The target, an S100 protein: MVRVGQGSWYQLKHASAQTVMEAAICTIVTQFKTHAGKDGSSSTLSKDEFQNLVTAQLPNYVKNASDPGAIEQLMGSLDENNDGELNFSEFWQLMGKLASKQGGFGQ

The starting nanobody (VHH): QVQLVESGGGLVQAGASLRLSCAASGSIDNDDIEVMGWYRQAPGKQRELVAAIRNDDGTPNYADSVKGRFTISRDRAKNMVYLQMNSLKPEDTAVYYCNFLEFGPHYVELSWGQGTQVTVSS

The predicted pose of the binder on its target:
């Protein structure tokens, strides 16, 4: 099936059988894994890794991403266990909040 | 554009109290406010978190250096955040800034106030 290459493995595997929605999910997972893996711990994002991900991939959604205070407050709103790191579930909450606001589904 | 304005700073003696207030000027949807907070910056130091409060349920979070002395609260109807500072120490001397983290329809944005000076003399 798919040879190992971090982002490439995920794209190739999912692209061979994917719908548009499956590809979108695969892309988000790949970005999380790419940024979380830089410190040898691939299951969580540090503050710096999260800042890099947001700056690279969400620059039009997250304003002031270069401001450490903005990243700190944003992480604090997502970090349910207050350990200063984001697991994938916490990061996915950001995606859900953005989608909900963009779609006008909030209260 | 939303502007945040702090008030309540001043010069006080050690052991005194002050209450800071932060008001939003301009149009802001309370449902878009996720977190409100206070940061401070002393001369020659980096800006540091003092306290933050979640807008939905009012859950506070405090820096260790202020726990038990400072209390953050908010008024949802007025989009106001407050910082009650008791038992002030000279090391609390700083410019205090409020901020609001807003999740809007197409953006996430942290807005900062201009700051209010707090000076605690020994």
């Amino acid at each position: 099936m798919v040879r190992v290459g971090q982002g490439s493995w995920y794209q190739l595997k999912h692209a061979s059988a994917q719908t548009v929605m499956e590809a979108a999910i695969c892309t988000i997972v790949t970005q999380f894994k790419t940024h979380a893996g830089k410190d040898g711990s691939s299951s969580t994002l540090s503050k710096d890794e999260f800042q890099n991900l947001v700056t690279a991939q969400l620059p039009n959604y997250v304003k002031n991403a270069s401001d450490p205070g903005a990243i700190e407050q944003l992480m604090g709103s997502l970090d349910e266990n207050n350990d200063g790191e984001l697991n994938f579930s916490e990061f996915w909450q950001l995606m859900g909040k953005l989608a909900s606001k963009q779609g006008g589904f909030g209260q | 554009q939303v502007q945040l304005v702090e008030s309540g700073g001043g010069l006080v003696q050690a052991g005194a109290s002050l209450r800071l207030s932060c008001a939003a000027s301009g149009s802001i949807d309370n449902d878009d406010i996720e977190v409100m907070g206070w940061y401070r910056q002393a001369p020659g130091k980096q800006r540091e978190l003092v306290a933050a409060i979640r807008n939905d349920d009012g859950t506070p979070n405090y820096a260790d250096s202020v726990k038990g002395r400072f209390t953050i609260s908010r008024d949802r109807a007025k989009n106001m955040v407050y910082l009650q500072m008791n038992s002030l120490k000279p090391e609390d001397t700083a410019v205090y800034y409020c901020n609001f983290l807003e999740f809007g329809p197409h953006y996430v944005e942290l807005s900062w106030g201009q700051g209010t000076q707090v000076t605690v003399s020994s």

The site comprised the target's helical stretches Gly69–Ser77 and Leu94–Gln102, with loops around Tyr61 and Glu80. Numbering is sequential along each chain rather than by an antibody scheme. All structures and outcomes were computed, not measured, and real binding may differ. Each step mutated the incumbent, the best design so far, beginning with a nanobody that could not be placed reliably on the target.

## Step 1: positions 35 and 110

Mutating valine 35 to serine and leucine 110 to phenylalanine left predicted binding about unchanged. Ser35 in CDR1 hydrogen-bonded to target Gln73, and Phe110 in CDR3 rested against target Ala70, but the starting design remained the incumbent.

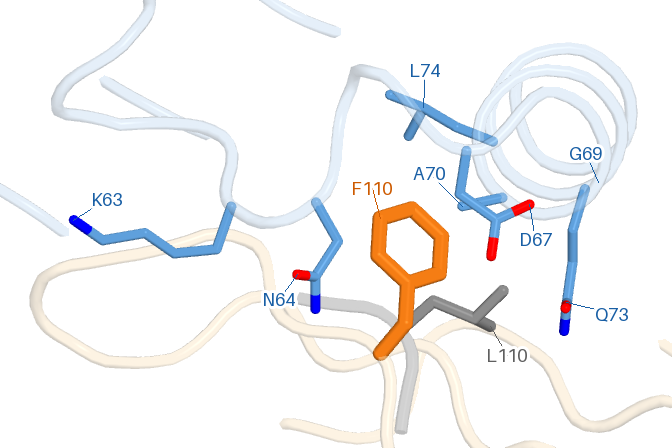
Leucine 110 (gray) to phenylalanine (orange), with target residues including Ala70 and Gln73 in blue. Only one of the repeated predictions is pictured each time, with dashes for its possible hydrogen bonds; the discussion ignores those that don't recur across predictions.

## Step 2: positions 101 and 110

Leucine 101 to isoleucine with leucine 110 to valine was inferior by the score. This variant had no dependable placement either, so contacts could not explain the decline.

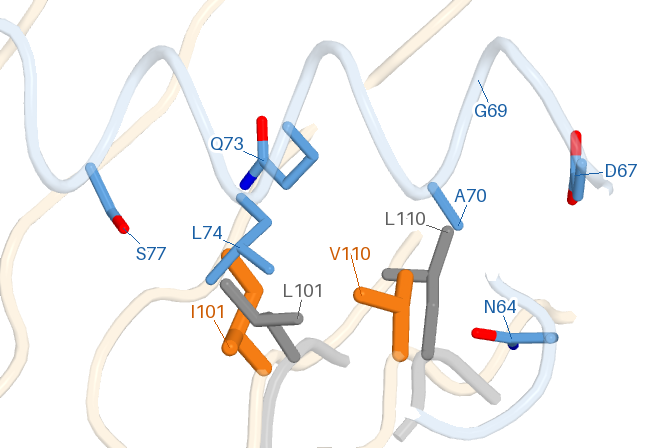
Leucine 101 to isoleucine and leucine 110 to valine, near target Ala70, Gln73 and Leu74.

## Step 3: position 110

Leucine 110 to tryptophan, alone, was predicted to diminish binding. The binding mode remained uncertain, so a larger aromatic side chain was evidently not enough to anchor this design.

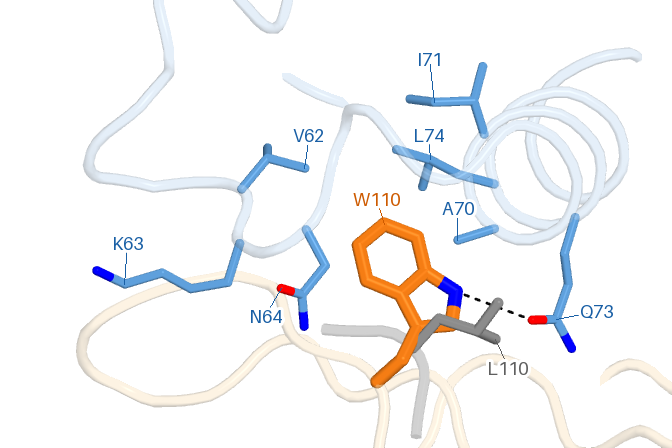
Leucine 110 to tryptophan, near target Val62, Ala70 and Gln73.

## Step 4: positions 34 and 59

Together, glutamate 34 to aspartate and threonine 59 to arginine were predicted to stabilize the complex, and both were kept. Asp34 formed a salt bridge with target Lys97 and a hydrogen bond with target Ser77, linking the two helical stretches. Arg59 in CDR2 hydrogen-bonded to the backbone of target Glu80. Either mutation could have supplied the gain.

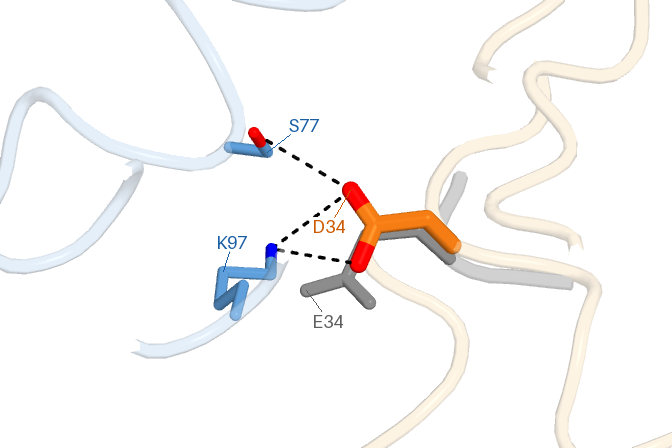
Glutamate 34 to aspartate, with target Ser77 and Lys97.

## Step 5: positions 99 and 104

Asparagine 99 to serine plus glycine 104 to phenylalanine proved far inferior by the score. Asn99 had hydrogen-bonded to target Gln73, and Gly104 had grazed target Lys101; now the nanobody had no reliable placement. Serine may have been too short to keep the bond, though the phenylalanine could also have been responsible.

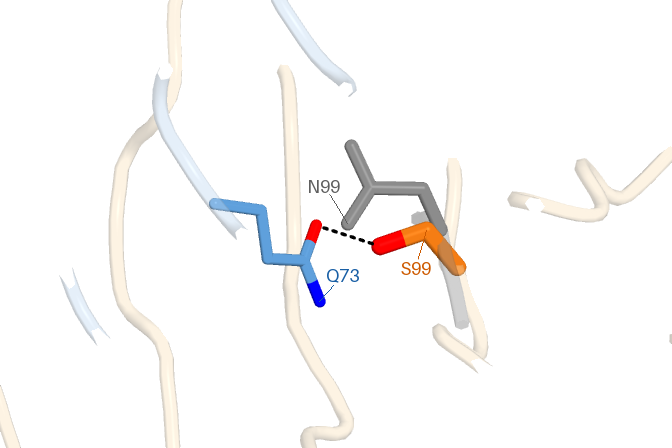
Asparagine 99 to serine, with target Gln73.

## Step 6: positions 104 and 108

Changing glycine 104 to leucine and valine 108 to isoleucine was predicted to boost binding, giving a new incumbent. Leu104 still only brushed target Lys101. Ile108 kept valine's contact with target Val62 and its backbone bond to target Tyr61, lost the one to Lys63, and reached target Leu74 and Leu98. Fuller coverage of this hydrophobic patch plausibly helped, although the nanobody's Tyr39, Arg54 and Tyr107 also gained contacts.

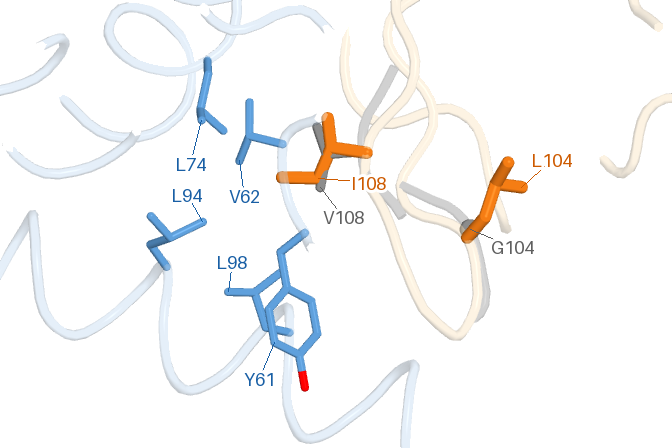
Valine 108 to isoleucine and glycine 104 to leucine, near target Val62, Leu74 and Leu98.

## Step 7: positions 108 and 109

Isoleucine 108 to methionine with glutamate 109 to serine was predicted to destabilize the complex greatly. Met108 no longer touched target Leu98, and Ser109 lost glutamate's faint contact with target Asn64. The nanobody's Pro105 also lost its backbone bond to target Gln102. Flexible methionine may have supported the loop less well than branched isoleucine.

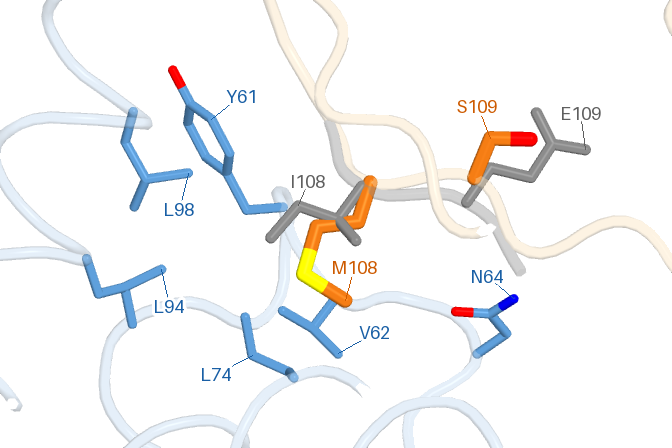
Isoleucine 108 to methionine and glutamate 109 to serine, near target Val62, Asn64 and Leu98.

## Step 8: positions 107 and 110

Tyrosine 107 to glycine and leucine 110 to tryptophan came out roughly level by the score and were not kept. Trp110 spread over target Val62, Asn64 and Ala70 and hydrogen-bonded to target Gln73, where leucine had met only Gly69 and Ala70. Gly107 gave up tyrosine's packing against target Tyr61 and Lys63. Gains and losses may have cancelled.

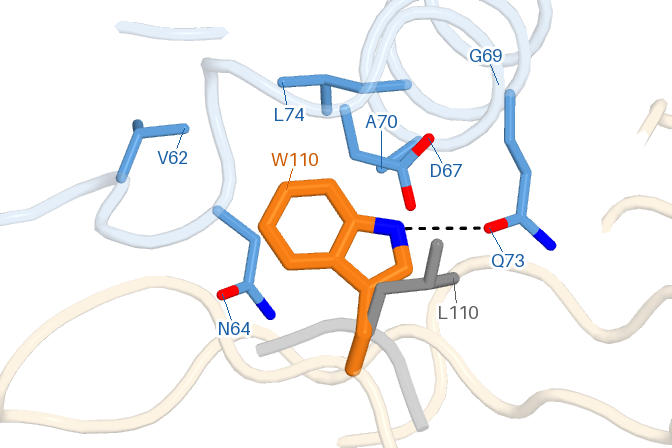
Leucine 110 to tryptophan, with target Val62, Asn64, Ala70 and Gln73.

## Step 9: positions 101 and 110

Mutating leucine 101 to phenylalanine and leucine 110 to phenylalanine was predicted to diminish binding sharply. Leu101 had lain against target Gln73 and Leu74, and Leu110 against target Gly69 and Ala70. The variant could not be positioned with confidence, perhaps because a rigid ring at 101 crowded the helix.

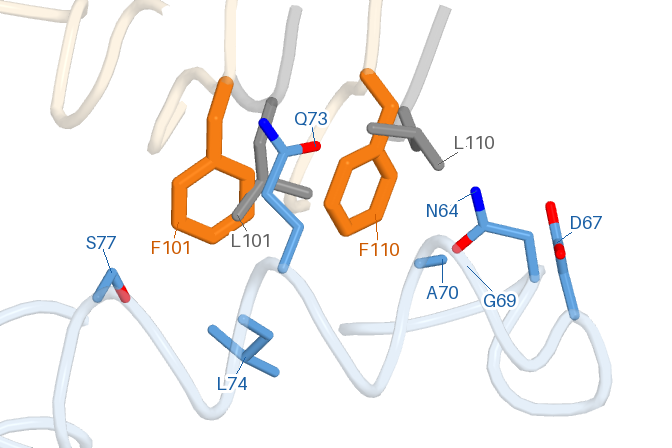
Leucines 101 and 110 to phenylalanine, near target Ala70, Gln73 and Leu74.

## Step 10: positions 35 and 107

Valine 35 to serine combined with tyrosine 107 to glycine was superior by the score and became the incumbent. Ser35 traded valine's packing against target Gln73 and Ser77 for a hydrogen bond to Gln73, suiting that polar surface. Gly107 only skimmed target Tyr61. Meanwhile, framework Tyr39 left target Glu72 to hydrogen-bond with the target's Gln73 and Gly69 backbone, so the benefit may have come from a rearranged polar network.

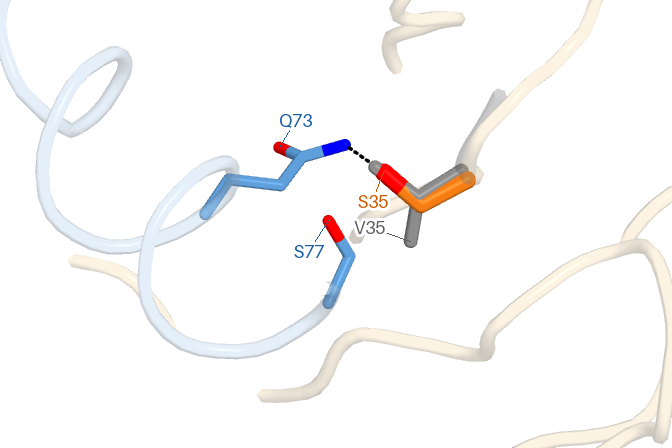
Valine 35 to serine, with target Gln73 and Ser77.

## Step 11: position 107

Glycine 107 to isoleucine was predicted to destabilize the complex. A slight touch on target Tyr61 gave way to packing against target Lys63, which did not explain the loss. Possibly the loop benefited from glycine's backbone freedom.

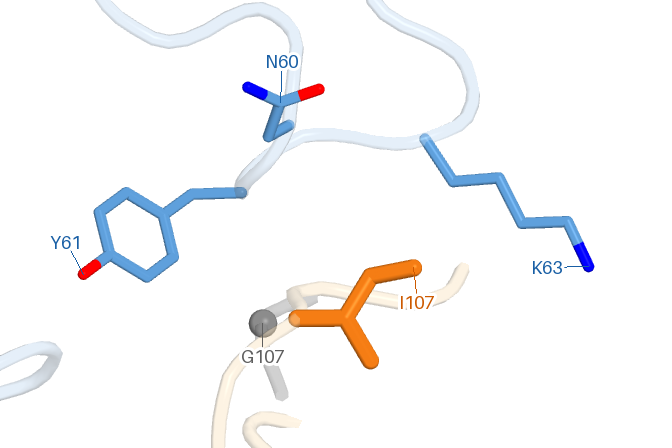
Glycine 107 to isoleucine, near target Asn60, Tyr61 and Lys63.

## Step 12: position 103

With phenylalanine 103 mutated to aspartate, the design was inferior by the score. The ring had nestled among the target's Leu74, Leu94, Leu98, Lys97 and Lys101. Aspartate retained both lysines and formed a salt bridge with Lys97, but lost the leucines. Charge pairing apparently could not replace hydrophobic burial.

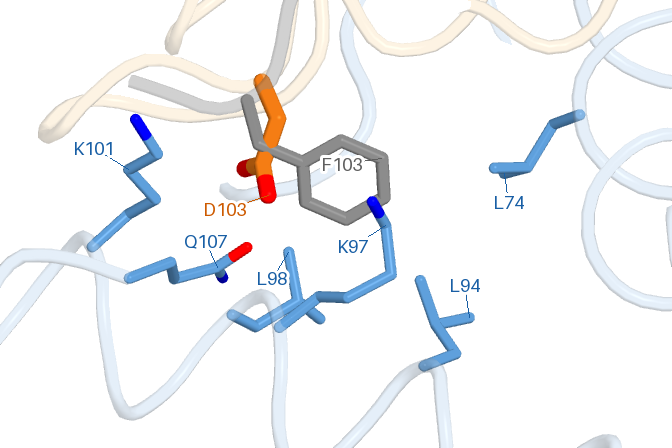
Phenylalanine 103 to aspartate, with target Leu74, Leu94, Lys97 and Leu98.

## Step 13: positions 31 and 37

Aspartate 31 to glycine plus glycine 37 to serine was predicted to diminish binding. Gly31 preserved the backbone hydrogen bond to target Lys101, and Ser37 turned a marginal contact with target Gln73 into a hydrogen bond. These contacts left the decline unexplained.

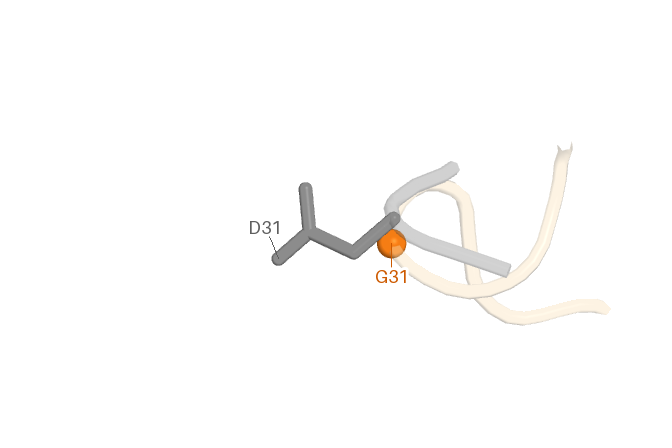
Aspartate 31 to glycine, with no target residue close enough to draw.

## Step 14: position 110

On this incumbent, leucine 110 to tryptophan was predicted to boost binding and was kept. Leucine had contacted only target Ala70. Tryptophan added the target's Val62, Asn64 and Leu74 and a hydrogen bond to its Gln73, as befits a broad ring bearing an NH donor.

The same mutation had hurt in step 3, suggesting that it needed an established interface. The new design also differed from step 8's variant only by Ser35, which indirectly supported that serine's value.

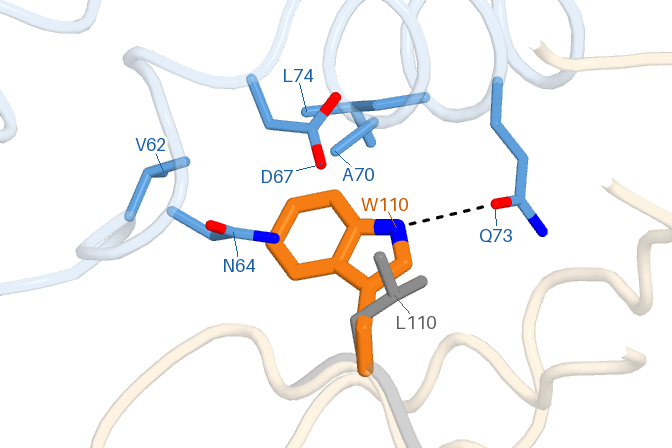
Leucine 110 to tryptophan, with target Val62, Asn64, Ala70, Gln73 and Leu74.

## Step 15: positions 59 and 101

Arginine 59 to tyrosine with leucine 101 to tryptophan was far inferior by the score. Tyr59 lay against target Asn82, losing arginine's bond to the target's Glu80 backbone. Trp101 kept leucine's contacts and added target Ser77, but the nanobody's Asp34 and Arg54 lost their hydrogen bonds to that serine, and Arg54 lost its salt bridge to target Glu80. Bulk at 101 may have displaced these polar partners, though neither mutation was tested alone.

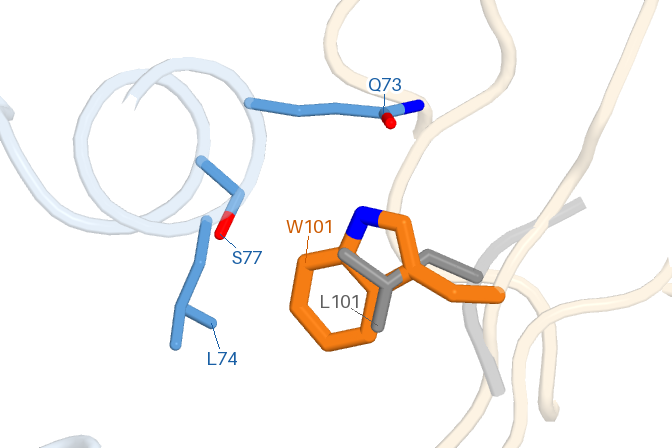
Leucine 101 to tryptophan, with target Gln73, Leu74 and Ser77.

## Step 16: position 103

Changing phenylalanine 103 to serine was predicted to destabilize the complex. Of the ring's partners, only target Lys101 remained. The nanobody's Ile108 also lost target Leu74, and its Asp34 and Arg54 lost their bonds to target Ser77, suggesting that the ring had helped seat its neighbors.

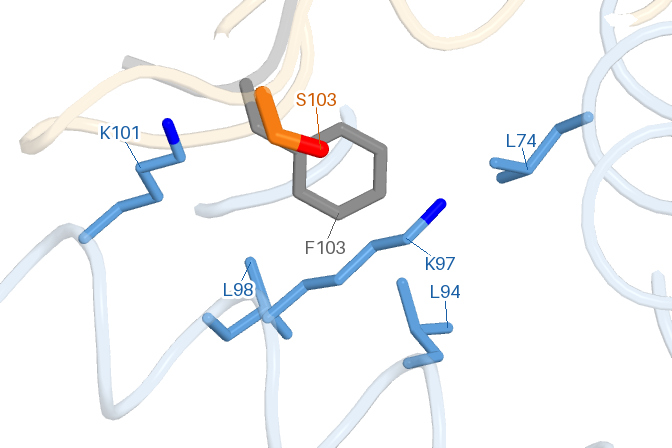
Phenylalanine 103 to serine, near target Leu74, Leu98 and Lys101.

## Step 17: positions 103 and 104

Phenylalanine 103 to isoleucine and leucine 104 to aspartate were together predicted to diminish binding. Ile103 packed only against target Lys97, while Asp104, like leucine, scarcely met target Lys101. A new salt bridge from the nanobody's Glu109 to target Lys63 did not compensate. Though hydrophobic, isoleucine seemed to lack the ring's reach.

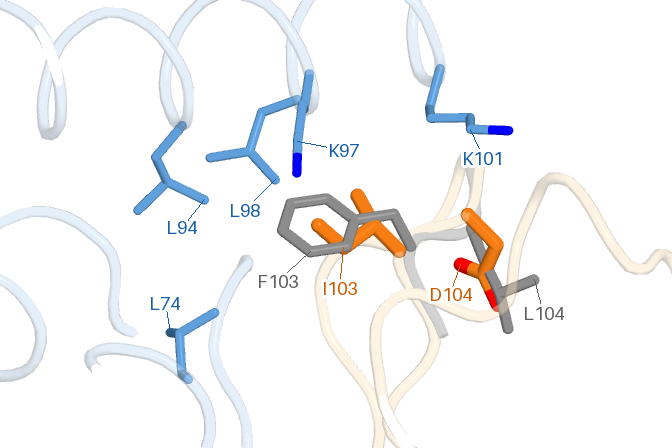
Phenylalanine 103 to isoleucine and leucine 104 to aspartate, near target Leu94, Lys97 and Lys101.

## The resulting design

The best design came from step 14 and was far superior to the start by the score. It carried the new residues Asp34, Ser35, Arg59, Leu104, Gly107, Ile108 and Trp110, and its interface was predicted with confidence.

Its sequence: QVQLVESGGGLVQAGASLRLSCAASGSIDNDDIDSMGWYRQAPGKQRELVAAIRNDDGRPNYADSVKGRFTISRDRAKNMVYLQMNSLKPEDTAVYYCNFLEFLPHGIEWSWGQGTQVTVSS

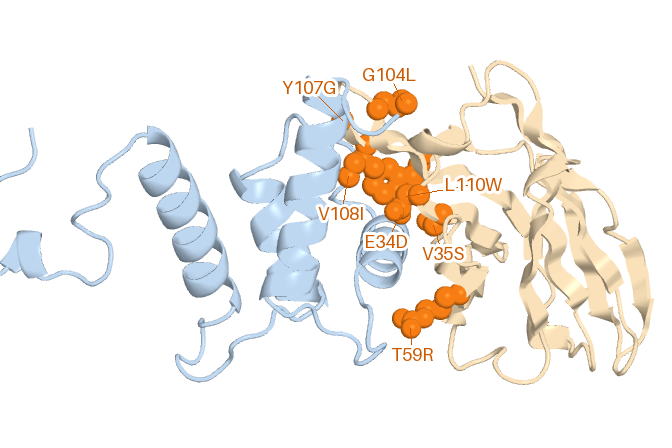
The whole final complex, with the target pale blue, the nanobody pale orange and mutated side chains as orange spheres.

## What the target wanted

The predictions favored a hydrophobic CDR3 core around target Leu74: an aromatic Phe103 reaching target Leu94 and Leu98, a moderately sized Leu101, a branched Ile108 whose backbone paired with target Tyr61, and a broad Trp110. Glycine suited position 107.

Around that core, they favored matched polar groups. The nanobody's Ser35, Tyr39, Asn99 and Trp110 hydrogen-bonded to target Gln73. Its Asp32 and Asp34 paired with target Lys101 and Lys97 respectively, its Arg54 and Arg59 engaged target Glu80, and its Arg47 paired with target Asp67.

They disfavored smaller or polar residues at 103 and isoleucine at 107. Aromatic rings at 101, serine at 99 and methionine at 108 also looked worth avoiding, although each was tried only alongside another mutation.